# Antibody Fv variants against the cell division protein BolA

The binder, an antibody Fv, covers a mostly helical face of BolA from Gammaproteobacteria, along with neighbouring loops and a short stretch of strand. All structures and binding effects described here are predictions, and nothing is measured.

Target sequence: MESTQIAALLESAFPDCRISVEGGDGKFMVTAVGDAFDGLNAVKRQQAVYRVLNGHISSGAIHAVTMRLSTPAEQASSSS

Starting design: VH: QVQLVQSGAEVKKPGSSVKVSCKASGYISIFDFISWVRQAPGQGLEYLGIILLYDGTTNYNEKFKGRVTITADKSTSTAYMELSSLRSEDTAVYYCARTVIDPGGGELAFDVWGQGTMVTVSS VL: DVVMTQSPLSLPVTLGQPASISCRSSQSSKDIIGIDSLYWFQQRPGQSPRRLIYEASNRSSGVPDRFSGSGSGTDFTLKISRVEAEDVGVYYCMQDGPNTVTFGQGTKLEIK

Here is the predicted structure of the unmutated complex.
């Protein structure tokens, strides 16, 4: 499974988020920034992404994924 | 197939703490979540919190924030729930339950439950 | 905070007859991708809970087809088309919300 395929899945599910996916060989890093995460705790953000990817995780196409999930406000604060 | 096996019953005094374990056996993914739910005698179900086994990310029911701590040891596929400052109202059966990434998709919450751990708080 | 209200709280039913349990949420159960994060559980006497329905209407594996879930948003229903003796127990709805998980009060189903 390619990082571009994962990015396409996530962009379709989260059209208002900026999505970046790196990796390969079943191991990926997902970075997503968007207002869709506002009001969600860290577990809820992870669950939202896992729901989109769960078929590929179950099949073994994804077997390691690291996530950085934030709102634009949170990202702006960390870079100041 | 997966089973969640919890630690044995506990009798505690008010003001003390209890730590209940939940060991997953069989095939389990480190991407699975373990939730904790309690049930006082004759009462309904009450959520305590959740942990991701992979990285230890947690969320707690605000009612218990400050008193509940959930941890995990992914090398042993074991989650722990610690409840501090115990009161008689904390007497309950404590359950762990799993959220699994289902091969058919869509099933994300509470598919497998542990057998429960009775915690009794009395003077 | 989310409040989940079940009706009725006690449900005596004649064997072979239908049963219906209502669950109302004070807040929409829709998640950020528009799916209802609404679940139904069965707890038989002396046992751990068992998931029956996920995402409002999908039956969990191994659950008989006489169980069905319906509804959207804030109003949900669990139906049993023909009650059997093994269906005795307490039924809970649950919403998996953005901040926390909330259970309904439970509905005790008994054979009269």
């Amino acid at each position: 499974m390619e990082s571009t395929q994962i990015a396409a899945l996530l962009e379709s599910a989260f059209p208002d988020c900026r999505i970046s996916v790196e990796g390969g060989d079943g191991k990926f890093m997902v970075t997503a920034v968007g207002d869709a995460f506002d009001g969600l705790n860290a577990v809820k953000r992870q669950q939202a992404v896992y729901r989109v990817l769960n078929g590929h995780i179950s099949s073994g196409a994804i077997h390691a994924v690291t996530m950085r999930l934030s709102t634009p406000a949170e990202q702006a604060s960390s870079s100041s | 197939q997966v089973q969640l096996v919890q630690s044995g019953a506990e009798v505690k005094k008010p003001g003390s703490s209890v730590k209940v374990s939940c060991k997953a056996s069989g095939y389990i993914s480190i991407f699975d979540f373990i939730s904790w739910v309690r049930q006082a005698p004759g009462q309904g179900l009450e959520y305590l919190g959740i942990i991701l086994l992979y990285d230890g990310t947690t969320n707690y029911n605000e009612k218990f924030k400050g008193r509940v701590t959930i941890t995990a040891d992914k090398s042993t596929s074991t989650a722990y729930m610690e409840l501090s400052s115990l009161r008689s109202e904390d007497t309950a059966v404590y359950y762990c339950a799993r959220t699994v990434i289902d091969p058919g998709g869509g099933e994300l919450a509470f598919d497998v439950w542990g057998q429960g751990t009775m915690v009794t708080v009395s003077s | 905070d989310v409040v989940m209200t079940q009706s009725p709280l006690s449900l005596p039913v004649t064997l072979g007859q239908p049963a219906s349990i209502s669950c109302r949420s004070s807040q929409s159960s829709k998640d950020i991708i528009g799916i209802d994060s609404l679940y139904w559980f069965q707890q038989r006497p002396g046992q751990s809970p068992r998931r029956l329905i996920y995402e409002a209407s999908n039956r969990s594996s191994g659950v008989p087809d006489r169980f069905s879930g319906s509804g959207s948003g804030t109003d949900f229903t669990l139906k049993i088309s023909r009650v059997e003796a093994e269906d005795v127990g307490v039924y809970y709805c649950m919403q998996d919300g953005p901040n926390t998980v909330t259970f309904g009060q439970g509905t005790k189903l008994e054979i009269k």

Binder residues are marked heavy or light, and unmarked residues belong to BolA. Numbering runs sequentially along each chain. Each variant is built on the current lead, initially the starting design, and compared with it.

1. Between the current lead and the light E55W variant, neither is predicted to be the better binder. The glutamate in CDR-L2 only grazes R51, and tryptophan finds no lasting contact, so there seems little to lose in this pose. Elsewhere, heavy E107 settles against Q47. The edit is not kept.

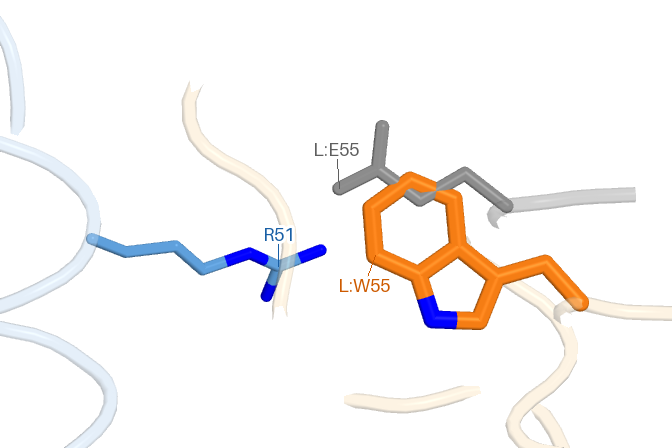
Light E55W beside target R51, with the old side chain gray, the new one orange and target residues blue. Throughout, dashed lines are the polar contacts of just the one model drawn; the description keeps to bonds found in a majority of the models.

2. Heavy N59Q yields a predicted binder equivalent to the current lead. The longer amide in CDR-H2 still rests against N41 and V43 but loses the hydrogen bond to N41, which suggests that this bond is dispensable. Asparagine stays.

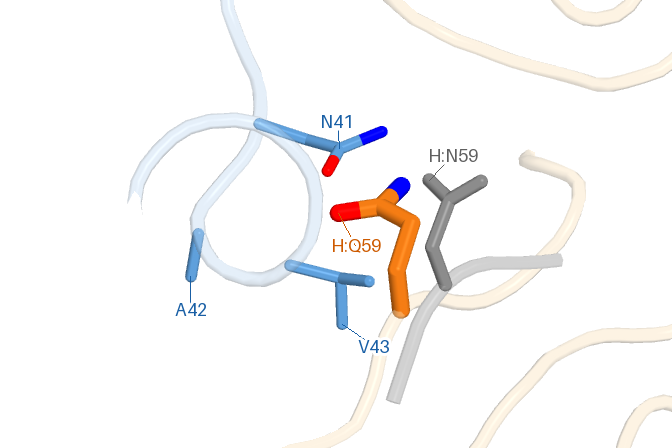
Heavy N59Q with target N41, A42 and V43.

3. With heavy F33N + heavy G105Y applied, binding is expected to be reduced. Heavy F33 in CDR-H1 lies against V43, Q47 and Y50, while heavy G105 in CDR-H3 only brushes N54. The variant cannot be placed reliably on BolA. Losing the aromatic packing is a plausible cause, but so is forcing a bulky ring into a glycine position. Both edits are dropped.

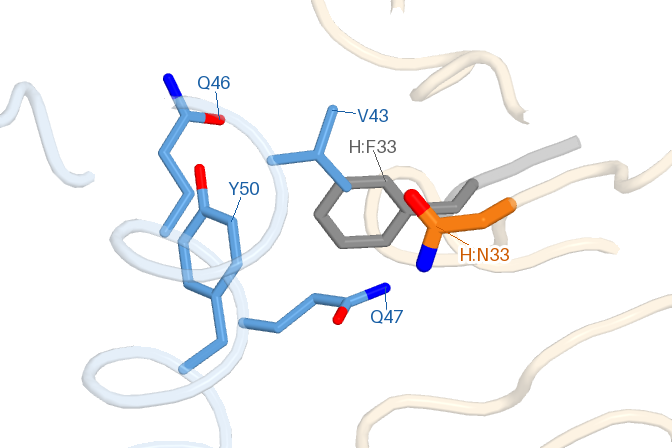
Heavy F33N with target V43, Q46, Q47 and Y50.

4. The prediction for heavy F31Y is a neutral change. Phenylalanine in CDR-H1 contacts Y50, I57, H63 and V65. Tyrosine still meets Y50 and I57 and hydrogen-bonds to the backbone of H63 and V65, apparently an even trade of packing for polar contact. The current lead stands.

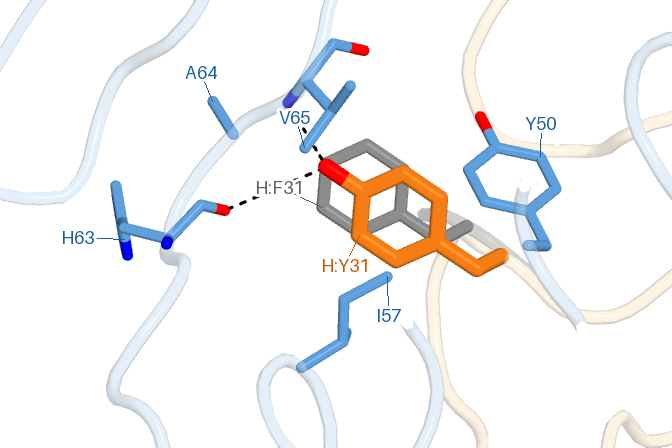
Heavy F31Y with target Y50, I57, H63, A64 and V65.

5. After heavy I101P + light I33F, predicted affinity is much higher. In CDR-L1, isoleucine reaches only F14, whereas phenylalanine spans F14, A48 and R51. Proline in CDR-H3 keeps the N54 contact but gives up Y50, while heavy Y54 gains packing against V65 and heavy E107 against Q47. The broader reach of the ring may explain the gain, though the edits are not tested separately. This variant becomes the current lead.

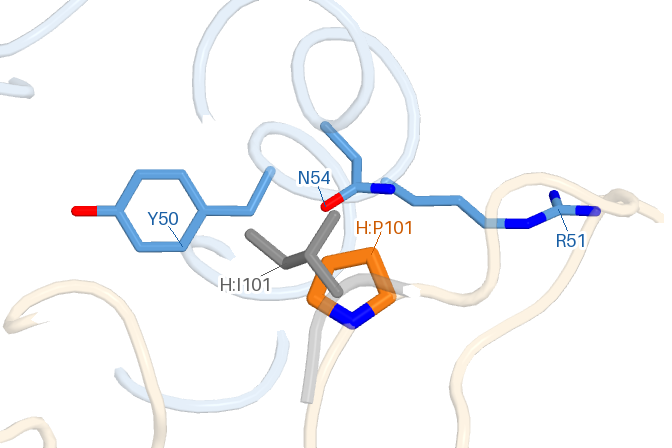
Heavy I101P with target Y50, R51 and N54, the old binder laid onto the new pose.

6. Heavy D55I + light D96I makes the binder bind far worse in the prediction. Heavy D55 in CDR-H2 hydrogen-bonds to Q46, and light D96 in CDR-L3 forms a salt bridge with K44. Isoleucine can do neither, which probably matters at one or both sites, but the variant's placement is too uncertain to show new contacts. Both aspartates stay.

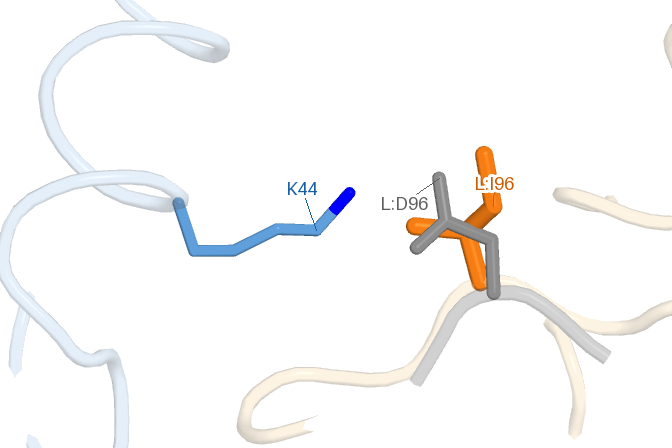
Light D96I beside target K44.

7. Of the current lead and the light F33E variant, the current lead is predicted to be the better binder by far. Glutamate lies against R51 and forms a salt bridge with it, but leaves F14 and A48. The heavy G105 backbone bond to R51 and the light I32 contact with L40 also go. A charge pair appears to be a poor substitute for covering this hydrophobic patch, and phenylalanine is retained.

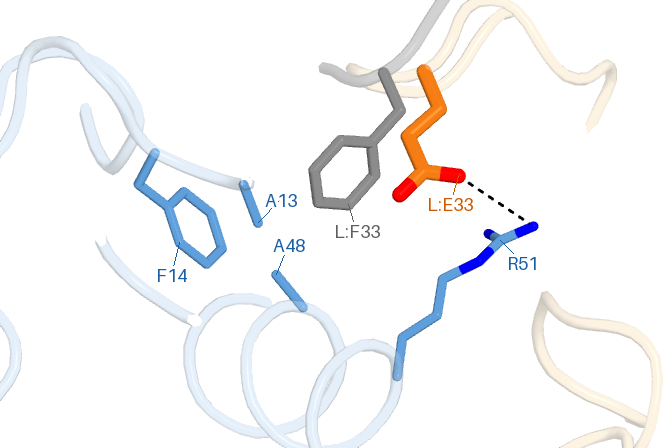
Light F33E with target A13, F14, A48 and R51.

8. Heavy G106M yields a binder modelled as equivalent to the current lead. Either residue at this CDR-H3 position only skims R51, so the added side chain gains no real packing. Heavy Y54 stops packing against V65, at no apparent cost. The edit is set aside.

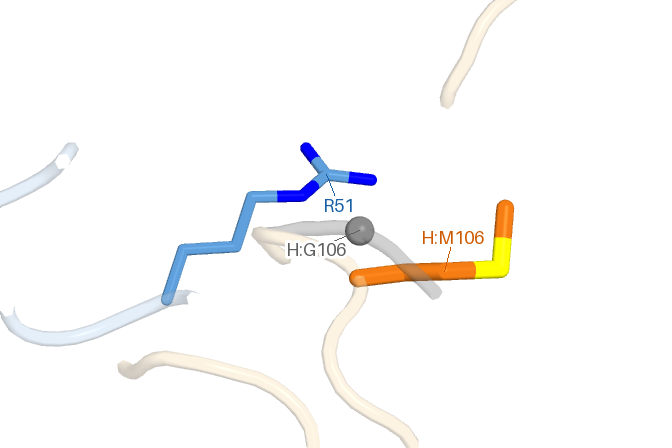
Heavy G106M beside target R51.

9. With heavy E107Q applied, predicted binding is maintained. Glutamate and glutamine in CDR-H3 both rest on Q47, suggesting that this contact does not depend on a negative charge. The current lead is unchanged.

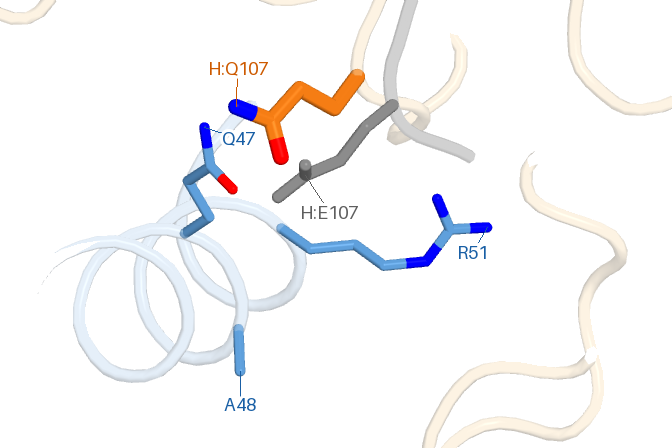
Heavy E107Q with target Q47, A48 and R51.

10. Heavy Y54I + light I35Q amounts to a predicted setback. The CDR-H2 tyrosine lies against V65 and hydrogen-bonds to its backbone, while isoleucine merely brushes Y50. In CDR-L1, glutamine keeps little of the packing that light I35 makes with R51. Heavy T57 also loses its hydrogen bond to Q46. Any of these losses could contribute, and neither edit is kept.

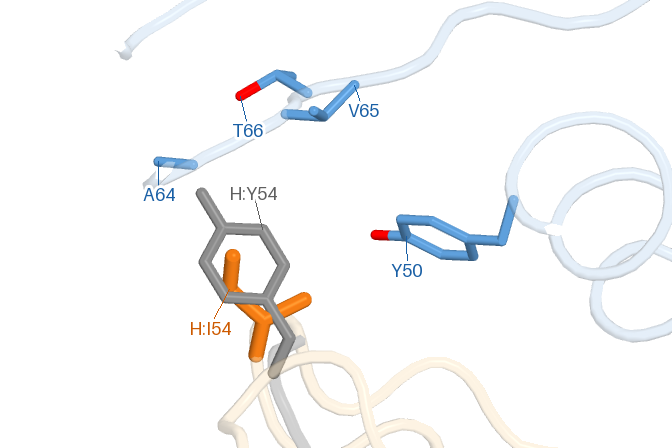
Heavy Y54I with target Y50, A64, V65 and T66.

11. After heavy F31S, computed affinity is higher. Serine gives up the ring's contacts with I57, H63, A64 and V65, but stays against Y50 and adds a hydrogen bond to N54. Neighbouring heavy I30 now packs against Y50 and I57 and bonds to Y50 through its backbone, while heavy Y54 loses its packing with V65. The smaller residue seems to let the loop settle differently, with its neighbour supplying hydrophobic contact. This becomes the current lead.

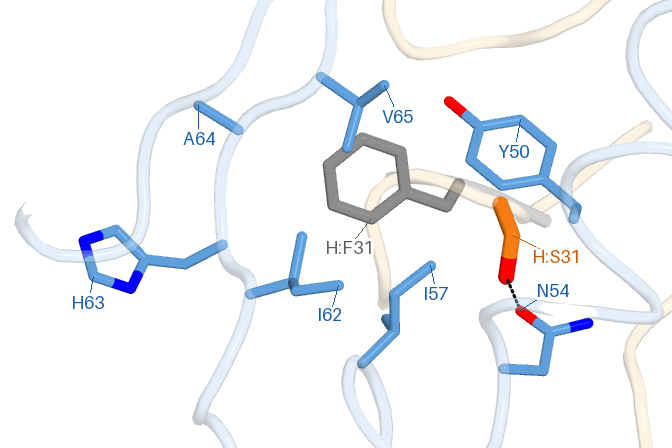
Heavy F31S with target Y50, N54, I57, H63, A64 and V65.

12. Heavy P101I + heavy E107M is predicted to make the binder bind better. The restored isoleucine contacts Y50 as well as N54 and forms a backbone hydrogen bond to N54, possibly through the amide hydrogen that proline lacks. Methionine packs against Q47, where glutamate by now has no stable contact. Heavy P103 also meets S58 and makes a backbone-to-backbone bond with G55. CDR-H3 appears better seated overall, and both edits pass into the current lead.

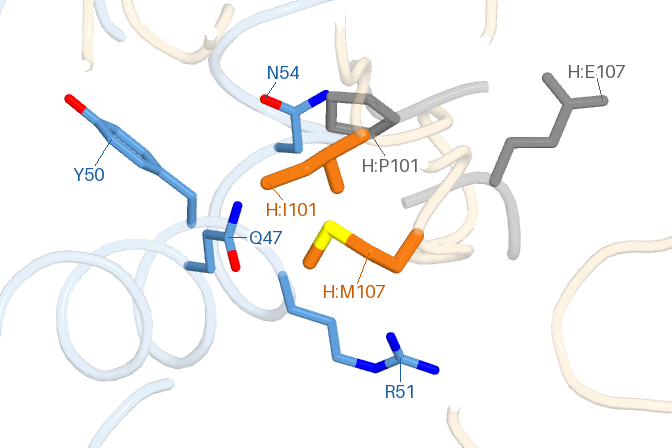
Heavy P101I + heavy E107M with target Q47, Y50, R51 and N54.

13. Between the current lead and the heavy S31L + light D96Y variant, the prediction strongly favors the current lead. Leucine touches Y50 and I57 but cannot hydrogen-bond to N54, and heavy I30 loses its hold on Y50 and A64. Tyrosine lies against K44 and Q47 and bonds to Q47, but the K44 salt bridge is gone. New contacts from heavy I101, heavy D102 and light D31 apparently fail to compensate. Either edit could be responsible, and both are dropped.

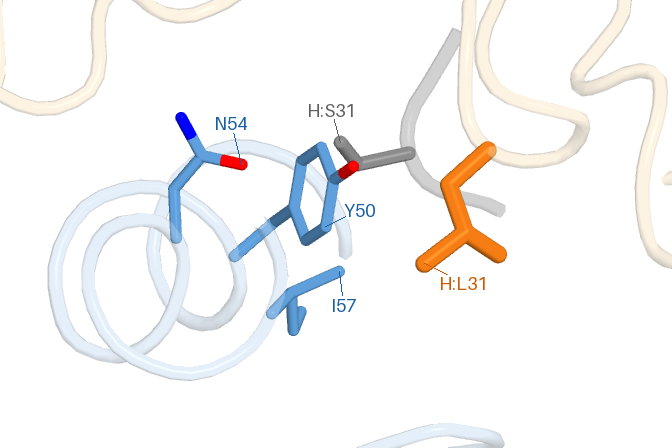
Heavy S31L with target Y50, N54 and I57.

14. Heavy T58W yields a binder expected to match the current lead. Threonine and tryptophan alike make only glancing contact with V43, so extra bulk at this CDR-H2 position seems to add nothing to the interface. Threonine stays.

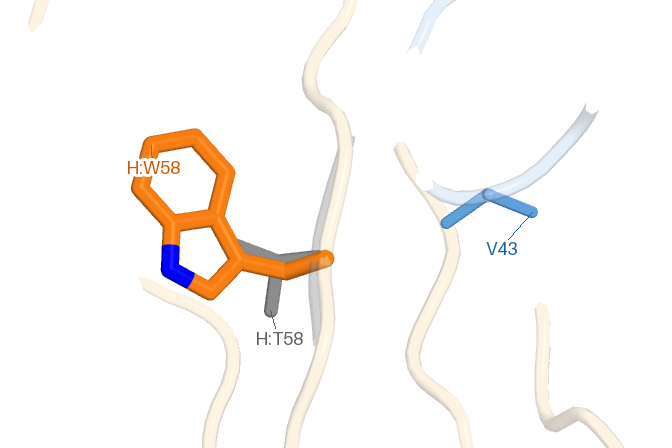
Heavy T58W beside target V43.

15. With light P98Q applied, modelled binding is maintained. The CDR-L3 proline's backbone hydrogen bonds to N41 disappear, and glutamine hardly reaches K44. Gains elsewhere may offset this: heavy M107 packs against R51, light D31 forms a salt bridge with R51, and the light D96 backbone bonds to K44. The edit is not carried forward.

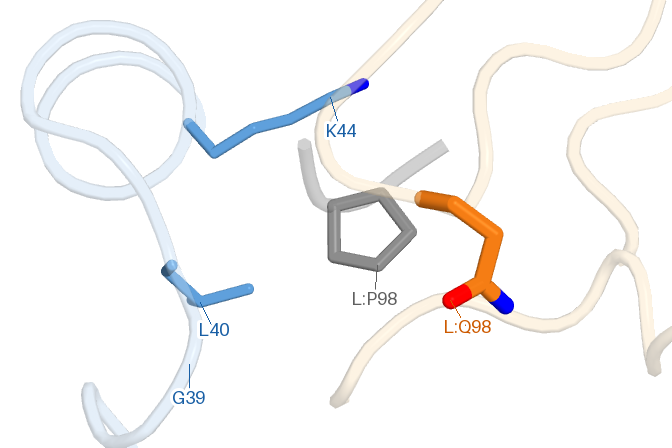
Light P98Q with target G39, L40 and K44.

16. For heavy L52S + heavy M107I, the computed result is a neutral change. Serine in CDR-H2 loses leucine's packing with Y50 and only grazes Q46, while isoleucine contacts R51 instead of Q47. Heavy Y54 bonds to the V65 backbone, heavy I101 reaches Q47 and light D31 pairs with R51, perhaps balancing the losses. The current lead stands.

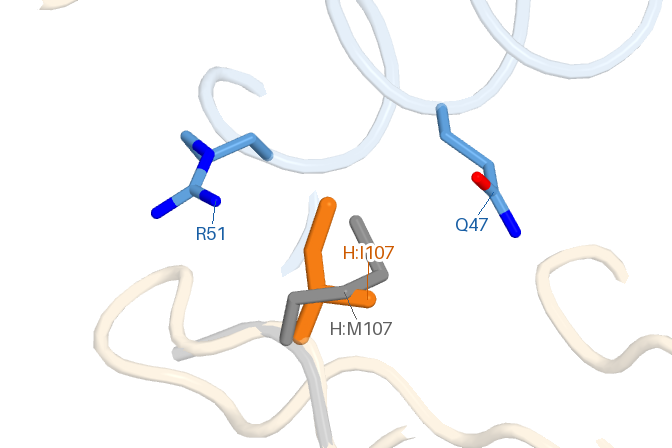
Heavy M107I with target Q47 and R51.

17. After heavy I50Y + light E55K, predicted affinity is much lower. In the current lead, light E55 forms a salt bridge with R51. Lysine makes no lasting contact and may be repelled by the arginine. Tyrosine in CDR-H2 still meets V43, but its bulk may disturb CDR-H1, where heavy I30 loses its bond to Y50, heavy S31 its bond to N54 and heavy F33 its packing with Y50. A new salt bridge from light D31 to R51 seems insufficient to compensate. The two effects cannot be separated, and neither edit is kept.

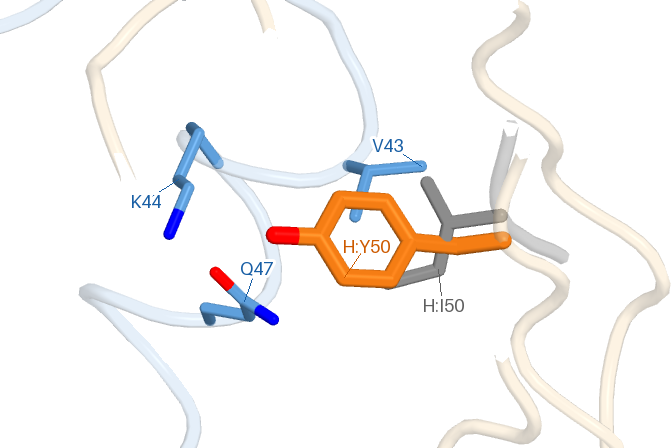
Heavy I50Y with target V43, K44 and Q47.

The best design overall is variant 12, which is predicted to bind far better than the starting design. It carries heavy F31S + heavy E107M + light I33F, with heavy position 101 back at its original isoleucine.

Final design: VH: QVQLVQSGAEVKKPGSSVKVSCKASGYISISDFISWVRQAPGQGLEYLGIILLYDGTTNYNEKFKGRVTITADKSTSTAYMELSSLRSEDTAVYYCARTVIDPGGGMLAFDVWGQGTMVTVSS VL: DVVMTQSPLSLPVTLGQPASISCRSSQSSKDIFGIDSLYWFQQRPGQSPRRLIYEASNRSSGVPDRFSGSGSGTDFTLKISRVEAEDVGVYYCMQDGPNTVTFGQGTKLEIK

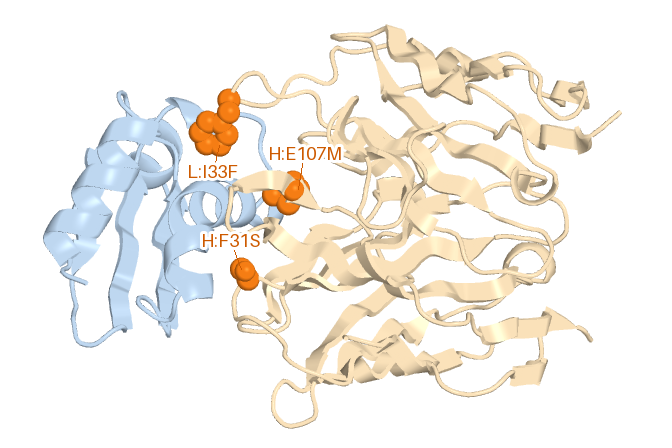
The whole final complex, with BolA pale blue, the binder pale orange and the side chains that differ from the start as orange spheres.

Against this face of BolA, the predictions favor an aromatic side chain at light 33 to cover F14, A48 and R51. They also favor a small polar residue at heavy 31, where serine bonds to N54 and appears to make room for heavy I30 against Y50 and I57. Single edits support both preferences.

Paired edits give less direct support for phenylalanine at heavy 33 over V43, Q47 and Y50, and for hydrophobic CDR-H3 residues, with isoleucine at heavy 101 and methionine at heavy 107. They likewise favor keeping heavy Y54 and light I35, and keeping acidic residues at light 96 for K44, light 55 for R51 and heavy 55 for Q46, although light 55 tolerates tryptophan in the starting design, where it forms no salt bridge.

The clearest change to avoid is glutamate at light 33. Every variant that removes light D96 is also predicted to bind far worse, always alongside another edit, as is the one combining a bulky heavy 50 with a positive light 55. Larger side chains at the fringe, at heavy 58 or heavy 106, bring no predicted benefit.